The target is an HTH cro/C1-type domain-containing protein from Aureimonas, possibly a single domain of it.

Target sequence: MMDGEEVYRARLAACLAAAEAASLPQVREKHLTAAKSWQALLDATMERKANVVALQHAASAKVPARDETMSETEFEIPDPVVDAIEEGTPAVKAFRQSSGQSQHDVAAEAGMTDERLAAIEQGSTPRNLELAVLSDVLDVPVDLLVDE

Starting binder sequence: SKARAKSEREIELETLKEMLKAAKKGYKELKKDLREAKKALKELRKRMAKGKGSPEDEKEHRRLLRVILRLRYLMRRYKRMMQELEKAIKKAA

A model of the two together, with the target as the first chain:
């Protein structure tokens, strides 16, 4: 059975080759857009496989001395953040506290009022634009700032 | 040429549907992984209740919570990819 990432790599390469061969700009752009989608799917697949390895280590009594965590592509969630989220702390607050930045400084840098950031940190649902700006200010992937 | 434009649109649509199928498969696999992680967490909490939470158990507990957080964020990324692909399919159709 073919590995999904081998298929995605082949599709990505085909899109890039087609974009290079295209004589019409609108055709080239369509191929480049498809290439971006295959790249995103490949990246997400690689991250999923890394999490499966981590899950398999959790199920085993013994952890190998040498891990395959040498890649720097995976965002590392700090231990205090993991603990805070488990206790019910909203993700934005957990990451802000972990970064050592004050509520006032983060709100100012994010272009929101202190009151608005405080509301978010007490459980108010952030807007998509607010999440994007907080992601930049806190240097945290936006999808990790979303609570469920 | 009009005939050529139709062929290119058909190829684009089939490519988008293939991507959506791949994303849906990945999302289904993530749901399975999340279920397994939650089961492992539940079993660990059961052992910790009996053993009063040894330091090794607390480290593993935090590790499993981190795995679950990463799986949830990946599920959001897959949902976003599927939504974008569905939108593109509608536009191309």
């Amino acid at each position: 059975m073919m590995d999904g990432e081998e298929v995605y790599r082949a599709r990505l390469a085909a899109c890039l080759a087609a974009a290079e061969a295209a004589s019409l700009p609108q055709v080239r752009e369509k191929h480049l857009t498809a290439a971006k989608s295959w790249q995103a799917l490949l990246d997400a697949t690689m991250e999923r496989k890394a999490n499966v390895v981590a899950l398999q280590h959790a199920a085993s009594a013994k952890v190998p001395a040498r891990d395959e965590t040498m890649s720097e592509t995976e965002f590392e969630i700090p231990d205090p953040v993991v603990d805070a989220i488990e206790e019910g702390t909203p993700a934005v607050k957990a990451f802000r506290q972990s970064s050592g930045q004050s509520q006032h400084d983060v709100a100012a840098e994010a272009g929101m009022t202190d009151e608005r950031l405080a509301a978010i940190e007490q459980g108010s649902t952030p807007r998509n634009l607010e999440l994007a700006v907080l992601s930049d200010v806190l240097d945290v992937p936006v999808d990790l700032l979303v609570d469920e | 040429s009009k005939a050529r434009a139709k062929s290119e649109r058909e190829i684009e649509l089939e490519t988008l549907k293939e991507m959506l199928k791949a994303a849906k498969k990945g999302y289904k696999e993530l749901k399975k992984d999340l279920r397994e992680a939650k089961k492992a967490l539940k079993e660990l909490r059961k052992r910790m209740a009996k053993g009063k939470g040894s330091p090794e158990d607390e480290k593993e507990h935090r590790r499993l919570l981190r795995v679950i957080l990463r799986l949830r964020y990946l599920m959001r990324r897959y949902k976003r990819m599927m939504q974008e692909l569905e939108k593109a399919i509608k536009k191309a159709a």

All structures and binding effects described here were computed, and none was measured in an experiment.

Round 1 made the edits E8D/L69M/R70E/R72Y in the binder. E8, in its first helix, had grazed target V27. In its second helix, L69 had packed against target I77, V82 and I85, R70 had met N51 and formed a salt bridge with E74, and R72 had brushed E148. Predicted binding was unchanged, so the starting design remained the parent sequence. In a shifted pose, D8 grazed target K30, M69 lay against I77, F95 and L144, and Y72 hydrogen-bonded to D143. E70 kept N51 but lost the salt bridge, so gains and losses may have cancelled.

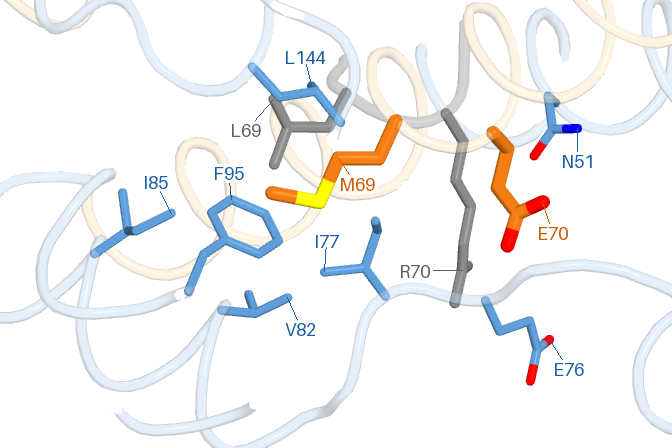
R70E and L69M near target N51, I77, V82, I85, F95 and L144, with old side chains gray, new ones orange and target residues blue. Only one of the repeated predictions is pictured each time, with dashes for its possible hydrogen bonds; some don't hold up in repeat predictions, and the text doesn't count them.

Round 2 tried A22Y/L30W/R66Y. A22 had rested on target Y8 and L30 on R48, while R66 had paired with D79 and hydrogen-bonded to the I77 backbone. The calculation disfavored this variant and could not place it reliably on the target. Crowding by the aromatic rings or loss of the arginine's polar bonds could have been responsible.

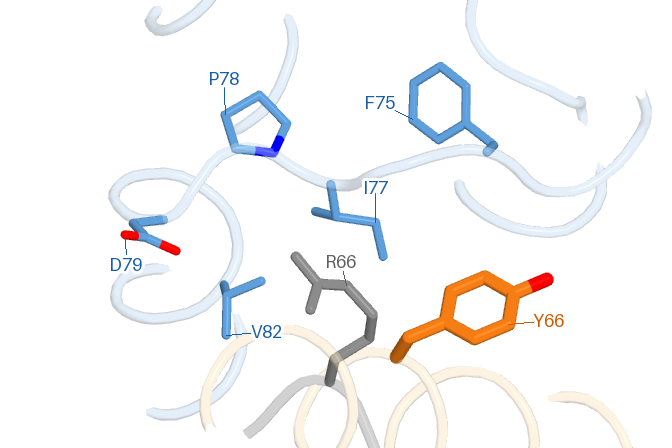
R66Y beside target I77, D79 and V82.

In round 3 the edits were E8L/M19E/R77P/R80Y. E8 had lain at the edge of target V27, M19 had covered A34, S37 and W38, and R77 and R80 had formed salt bridges with E47 and D143, respectively. Predicted binding stayed about level, and the edits were dropped. The pose moved, with E19 pairing with target R11 as binder E18 lost its packing there. P77 only skimmed target A40 and L41, and neither L8 nor Y80 held a steady contact. The new ion pair may have offset some of the losses.

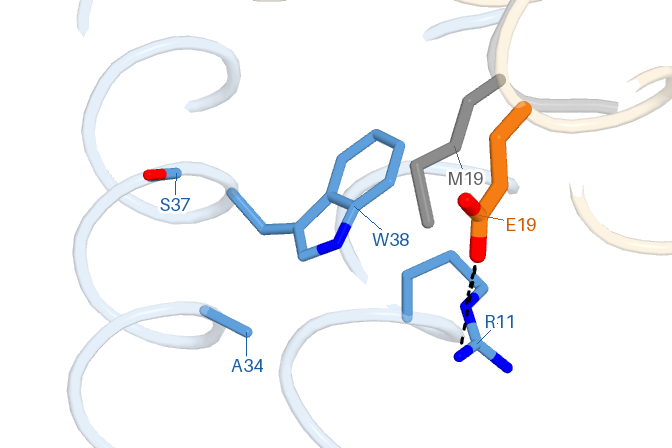
M19E with target R11, A34, S37 and W38.

Round 4 tested A3G, in a loop at the binder's N-terminus where alanine had made no lasting contact. The calculation was indifferent, and the parent sequence stood. Glycine did not engage the target either, as expected so far from the interface.

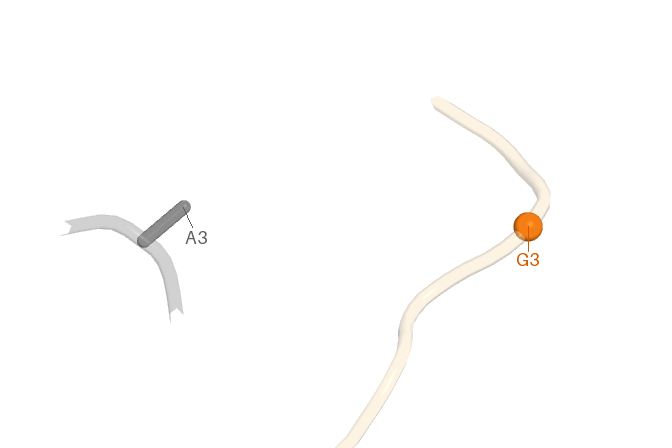
A3G, with the old binder laid onto the new pose and no target residue close enough to draw.

Round 5 combined E8K/E29L/R45K/R70L. E8 had been marginally in touch with target V27, and the other three had formed salt bridges: E29 with R48, R45 with E86 and R70 with E74. Predicted binding was again unchanged, and nothing was kept. K45 preserved its bridge, L29 packed on target R48 and L70 on N51 and I77, while K8 sat near the like charge of K30. Nonpolar packing may have substituted for the lost ion pairs.

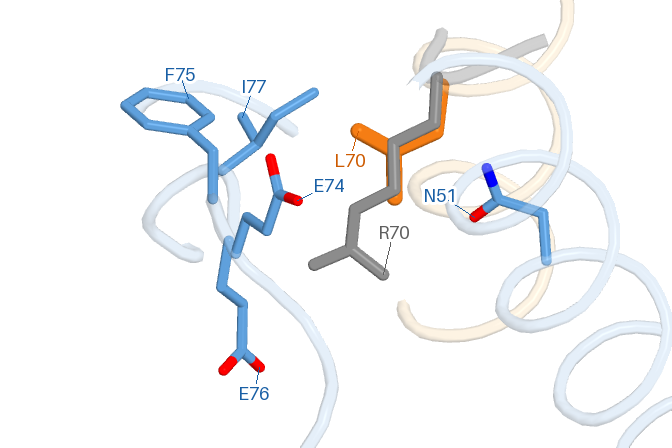
R70L near target N51, E74 and I77.

Round 6 introduced A23L/K25V/L64H. A23 had just reached target L41, K25 had no regular partner, and L64 had packed on A58. The variant was neither favored nor disfavored and was set aside. Its pose was too uncertain to assign new contacts or explain the result.

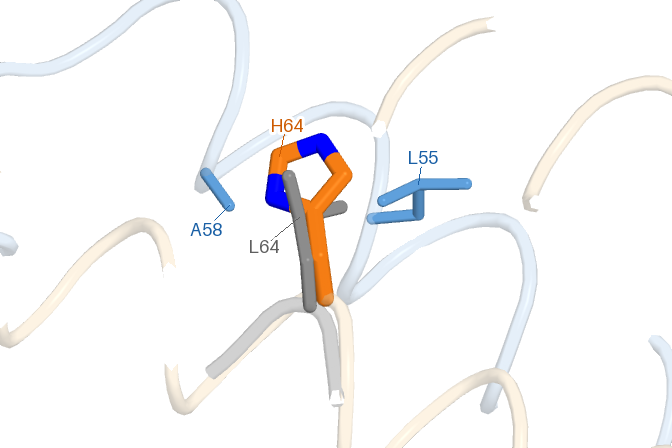
L64H beside target L55 and A58.

Round 7 made the single edit L69K, replacing the leucine that sat on target I77, V82 and I85. Predicted binding improved, and this became the parent sequence. The binder shifted, and K69 packed along target L144 and V146, hydrogen-bonded to the V146 backbone and formed a salt bridge with D147. Binder R45 and R62 lost salt bridges to target E86 and D83. Lysine offers a nonpolar stem with a positive tip, which probably suited the target's mixed hydrophobic and acidic C-terminal stretch.

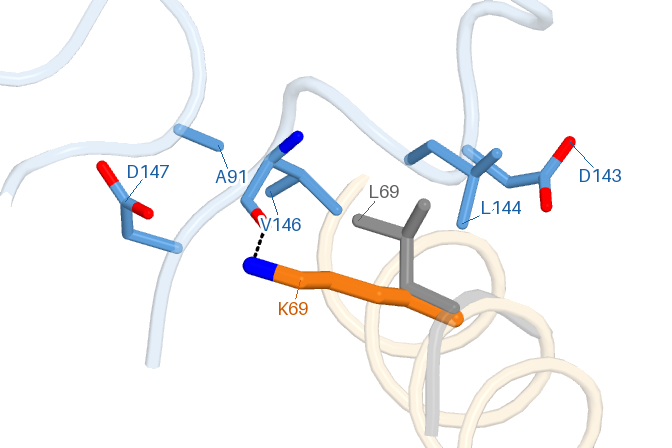
L69K near target L144, V146 and D147, with the old binder laid onto the new pose.

In round 8, E36L replaced a first-helix glutamate that had brushed target L55. No real change in predicted binding followed, so the edit was not retained. Leucine also only brushed L55, apparently too peripheral to bury much surface.

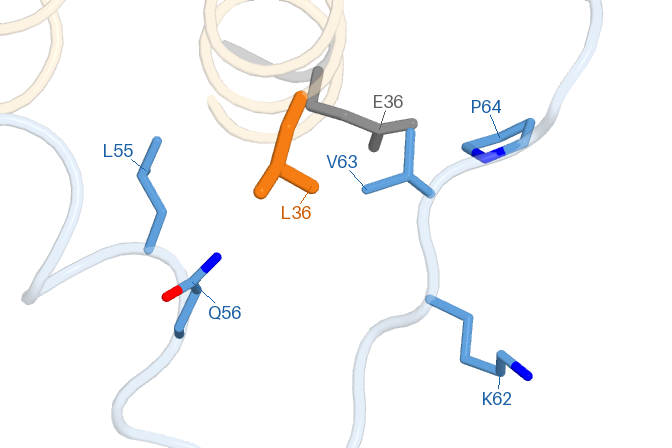
E36L near target L55, Q56 and V63.

Round 9 brought E12F/E60Q/L71F. E12 had formed a salt bridge with target K30, E60 had leaned on A58, and L71 had touched N51. The calculation strongly favored this set, which became the parent sequence. In an altered pose, F12 packed on target K30, Q60 hydrogen-bonded to the A58 backbone, and F71 spread across N51, V52 and L55. The backbone of binder V67 also gained a hydrogen bond to N51. Glutamine can donate a hydrogen bond where glutamate ordinarily cannot, and phenylalanine covers more surface than leucine. A closer fit along this target helix was thus a plausible cause, although no edit was tested alone.

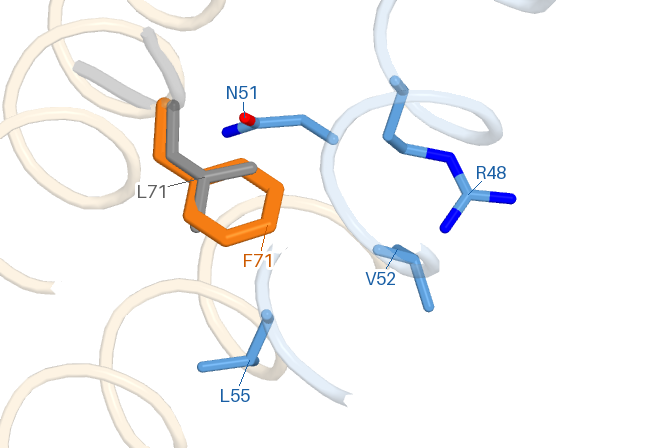
L71F against target N51, V52 and L55, with the old binder laid onto the new pose.

Round 10 tried L64F where leucine was resting on target A58. Predicted binding held steady, and leucine stayed. The ring reached target L55 and A59 as well as A58, and the pose shifted, but the wider contact brought no evident benefit.

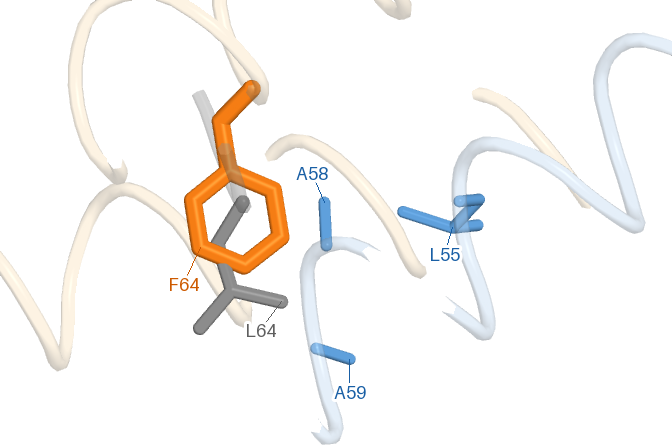
L64F over target L55, A58 and A59.

Round 11 tested K69R, at a lysine that in the current pose only grazed target D139. The calculation had no clear preference, so lysine was retained. R69 packed on target P141. The two residues' equivalence suggested that a long, positive side chain mattered more than the particular salt bridge of round 7.

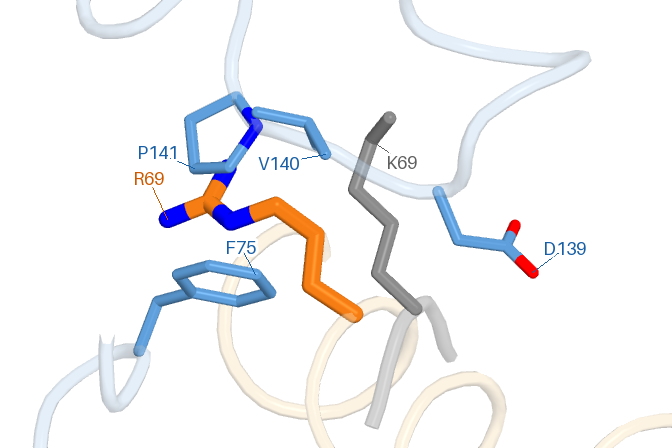
K69R near target D139 and P141.

The edits of round 12 were D33Y/R63H/F71L/Y78F. D33 had paired with target R48, R63 had skimmed A58, F71 had covered N51, V52 and L55, and Y78 had packed on A44. Predicted binding was sharply reduced, and the variant was rejected. No dependable pose emerged. Removing the F71 ring and the D33 salt bridge were plausible causes, but the effects of the four edits could not be separated.

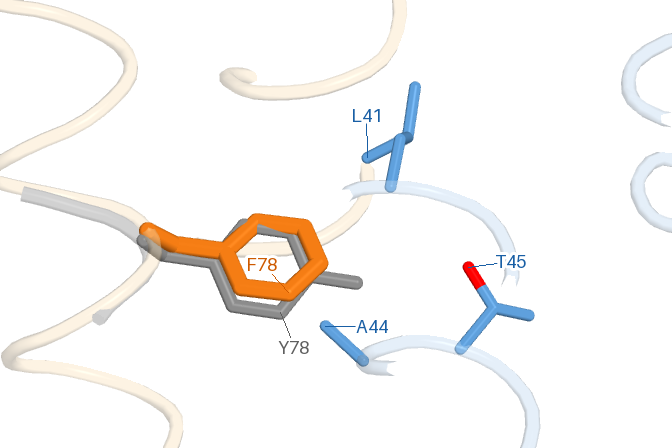
Y78F near target L41, A44 and T45, with the variant laid onto the earlier design's pose.

Round 13 took E29L by itself, replacing a glutamate paired with target R48. This left predicted binding unchanged and was not adopted. With some movement of the binder, L29 packed on R48, as in round 5. Arginine has a nonpolar stem as well as a charge, and either seemed an adequate partner for this position.

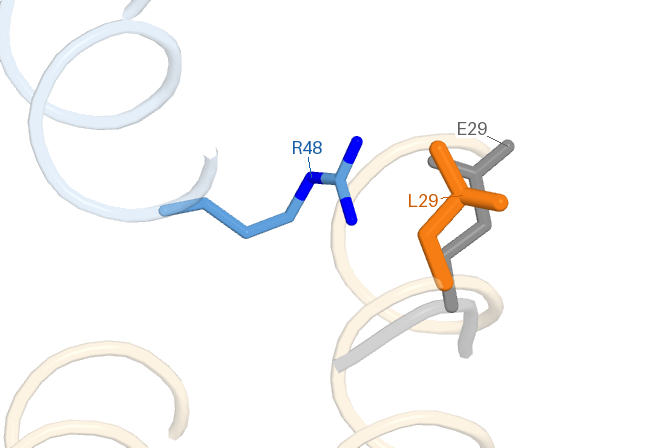
E29L beside target R48.

Round 14 applied M19L/L30T/S54T/M81F. M19 had lain on target A34, S37 and W38, L30 on R48, and M81 on A40 and L41, while S54, in the loop between the binder's helices, had no steady contact. The calculation favored the variant, making it the parent sequence. After a shift in pose, L19 packed on target S37 and W38, and F81 on S37 and L41. T30 scarcely reached R48, T54 stayed clear of the target, and binder D33 gained contact with V52. Less flexible hydrophobic side chains may have fitted the surface around S37 better than the methionines, though no single edit could be credited.

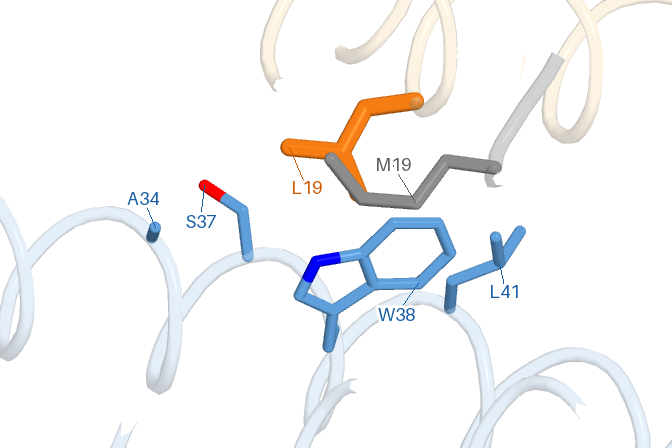
M19L with target A34, S37, W38 and L41.

In round 15, L74P changed a second-helix leucine that had packed against target A44, E47 and R48. The variant was heavily disfavored and was discarded. P74 touched only E47, the pose moved, and target N51 hydrogen-bonded to the backbone of binder R70 instead of V67. Proline lacks the amide hydrogen that a helix needs, so it probably distorted the helix as well as removing the leucine's packing.

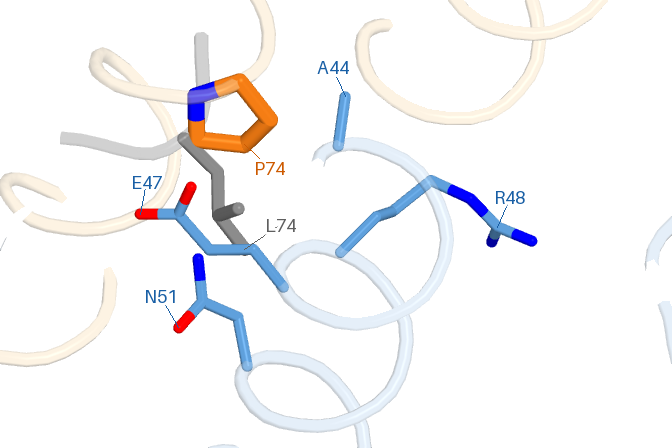
L74P opposite target A44, E47, R48 and N51.

Round 16 made V67I, where valine packed on target A54 and L55 and bonded through its backbone to N51. Predicted binding was essentially the same, and the parent sequence was kept. Isoleucine reproduced these contacts despite a shift in pose, suggesting that its extra carbon fitted but added little.

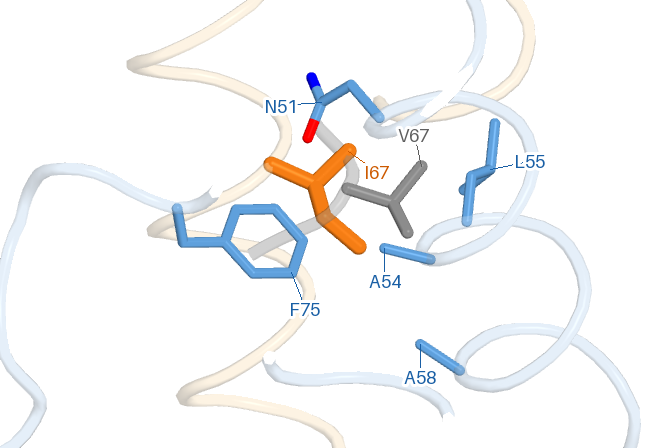
V67I near target N51, A54 and L55.

Round 17 joined D57Q/L64F/V67I. D57 had no consistent partner, L64 had touched target A58, and V67 had met N51, A54 and L55. The calculation found no advantage or penalty, and none of the edits was carried forward. Q57 remained unengaged, while F64 and I67 made the same contacts as when tested separately. Extra bulk here again seemed merely tolerated.

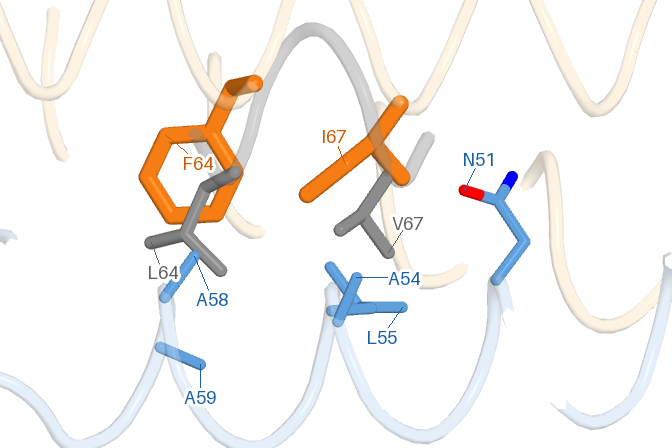
V67I and L64F along target N51, A54, L55, A58 and A59.

Round 18 tested E29L/E58R/L65F. E29 had formed its salt bridge with target R48, whereas neither E58 nor L65 had a steady contact in the parent sequence. Predicted binding improved, and the edits were kept. In the new pose, L29 packed on target R48, R58 formed salt bridges with D79 and D83, and F65 settled among I77, V82, I85, E86 and L144. Binder R45 and H61 also engaged target E86. Since E29L alone had been neutral in an earlier parent sequence, the gain probably came from the positive charge facing the aspartates, the ring covering the hydrophobic patch, or both.

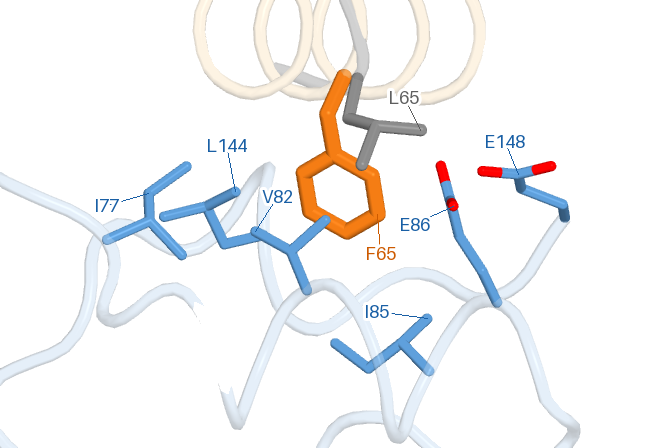
L65F among target I77, V82, I85, E86 and L144, with the old binder laid onto the new pose.

The best design came from round 18 and carried E12F/M19L/E29L/L30T/S54T/E58R/E60Q/L65F/L69K/L71F/M81F. Its predicted binding was far better than that of the starting design, and its interface was modelled with confidence.

Final binder sequence: SKARAKSEREIFLETLKELLKAAKKGYKLTKKDLREAKKALKELRKRMAKGKGTPEDRKQHRRLFRVIKRFRYLMRRYKRFMQELEKAIKKAA

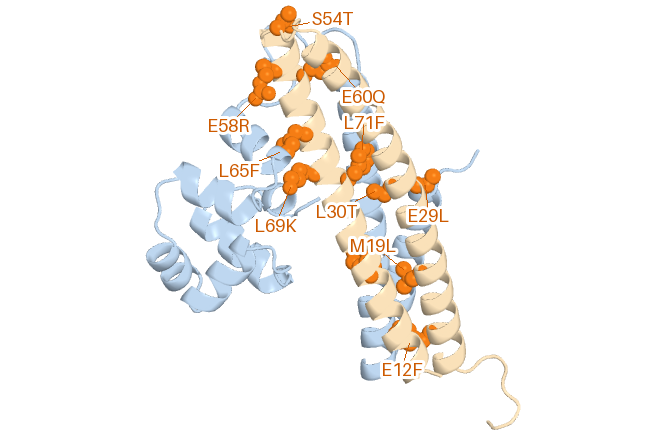
The final complex, with the target pale blue, the binder pale orange and side chains that differ from the start shown as orange spheres.

For this target, the predictions favored a binder whose second helix carried most of the interface and met two surfaces. Along the target helix from A44 to A58, they favored hydrophobic side chains, with binder F71 on N51 and V52, V67 on A54 and L55, and L74 on A44, E47 and R48, plus a hydrogen-bond donor at position 60 for the A58 backbone. Nearer the target's N-terminus, binder F12 lay on K30, L19 on S37 and W38, and F81 on L41, while acidic E18 and D33 paired with R11 and R48.

On the other surface, the predictions favored an aromatic ring at binder position 65 for the patch of target I77, V82, I85 and L144, surrounded by positive side chains. Binder R45, R58, R62, R66 and R70 met the acidic target residues E74, D79, D83, E86 and D143, and position 69 was best served by lysine or arginine. Of the retained edits, only L69K showed a benefit on its own, so the other preferences rested on combinations and modelled contacts.

The calculation gave no reward for extra bulk at binder positions 64 and 67 or for edits at the outlying positions 3 and 36. It disfavored proline at 74, the combined introduction of large aromatics at 22, 30 and 66, and the set that removed both D33 and F71.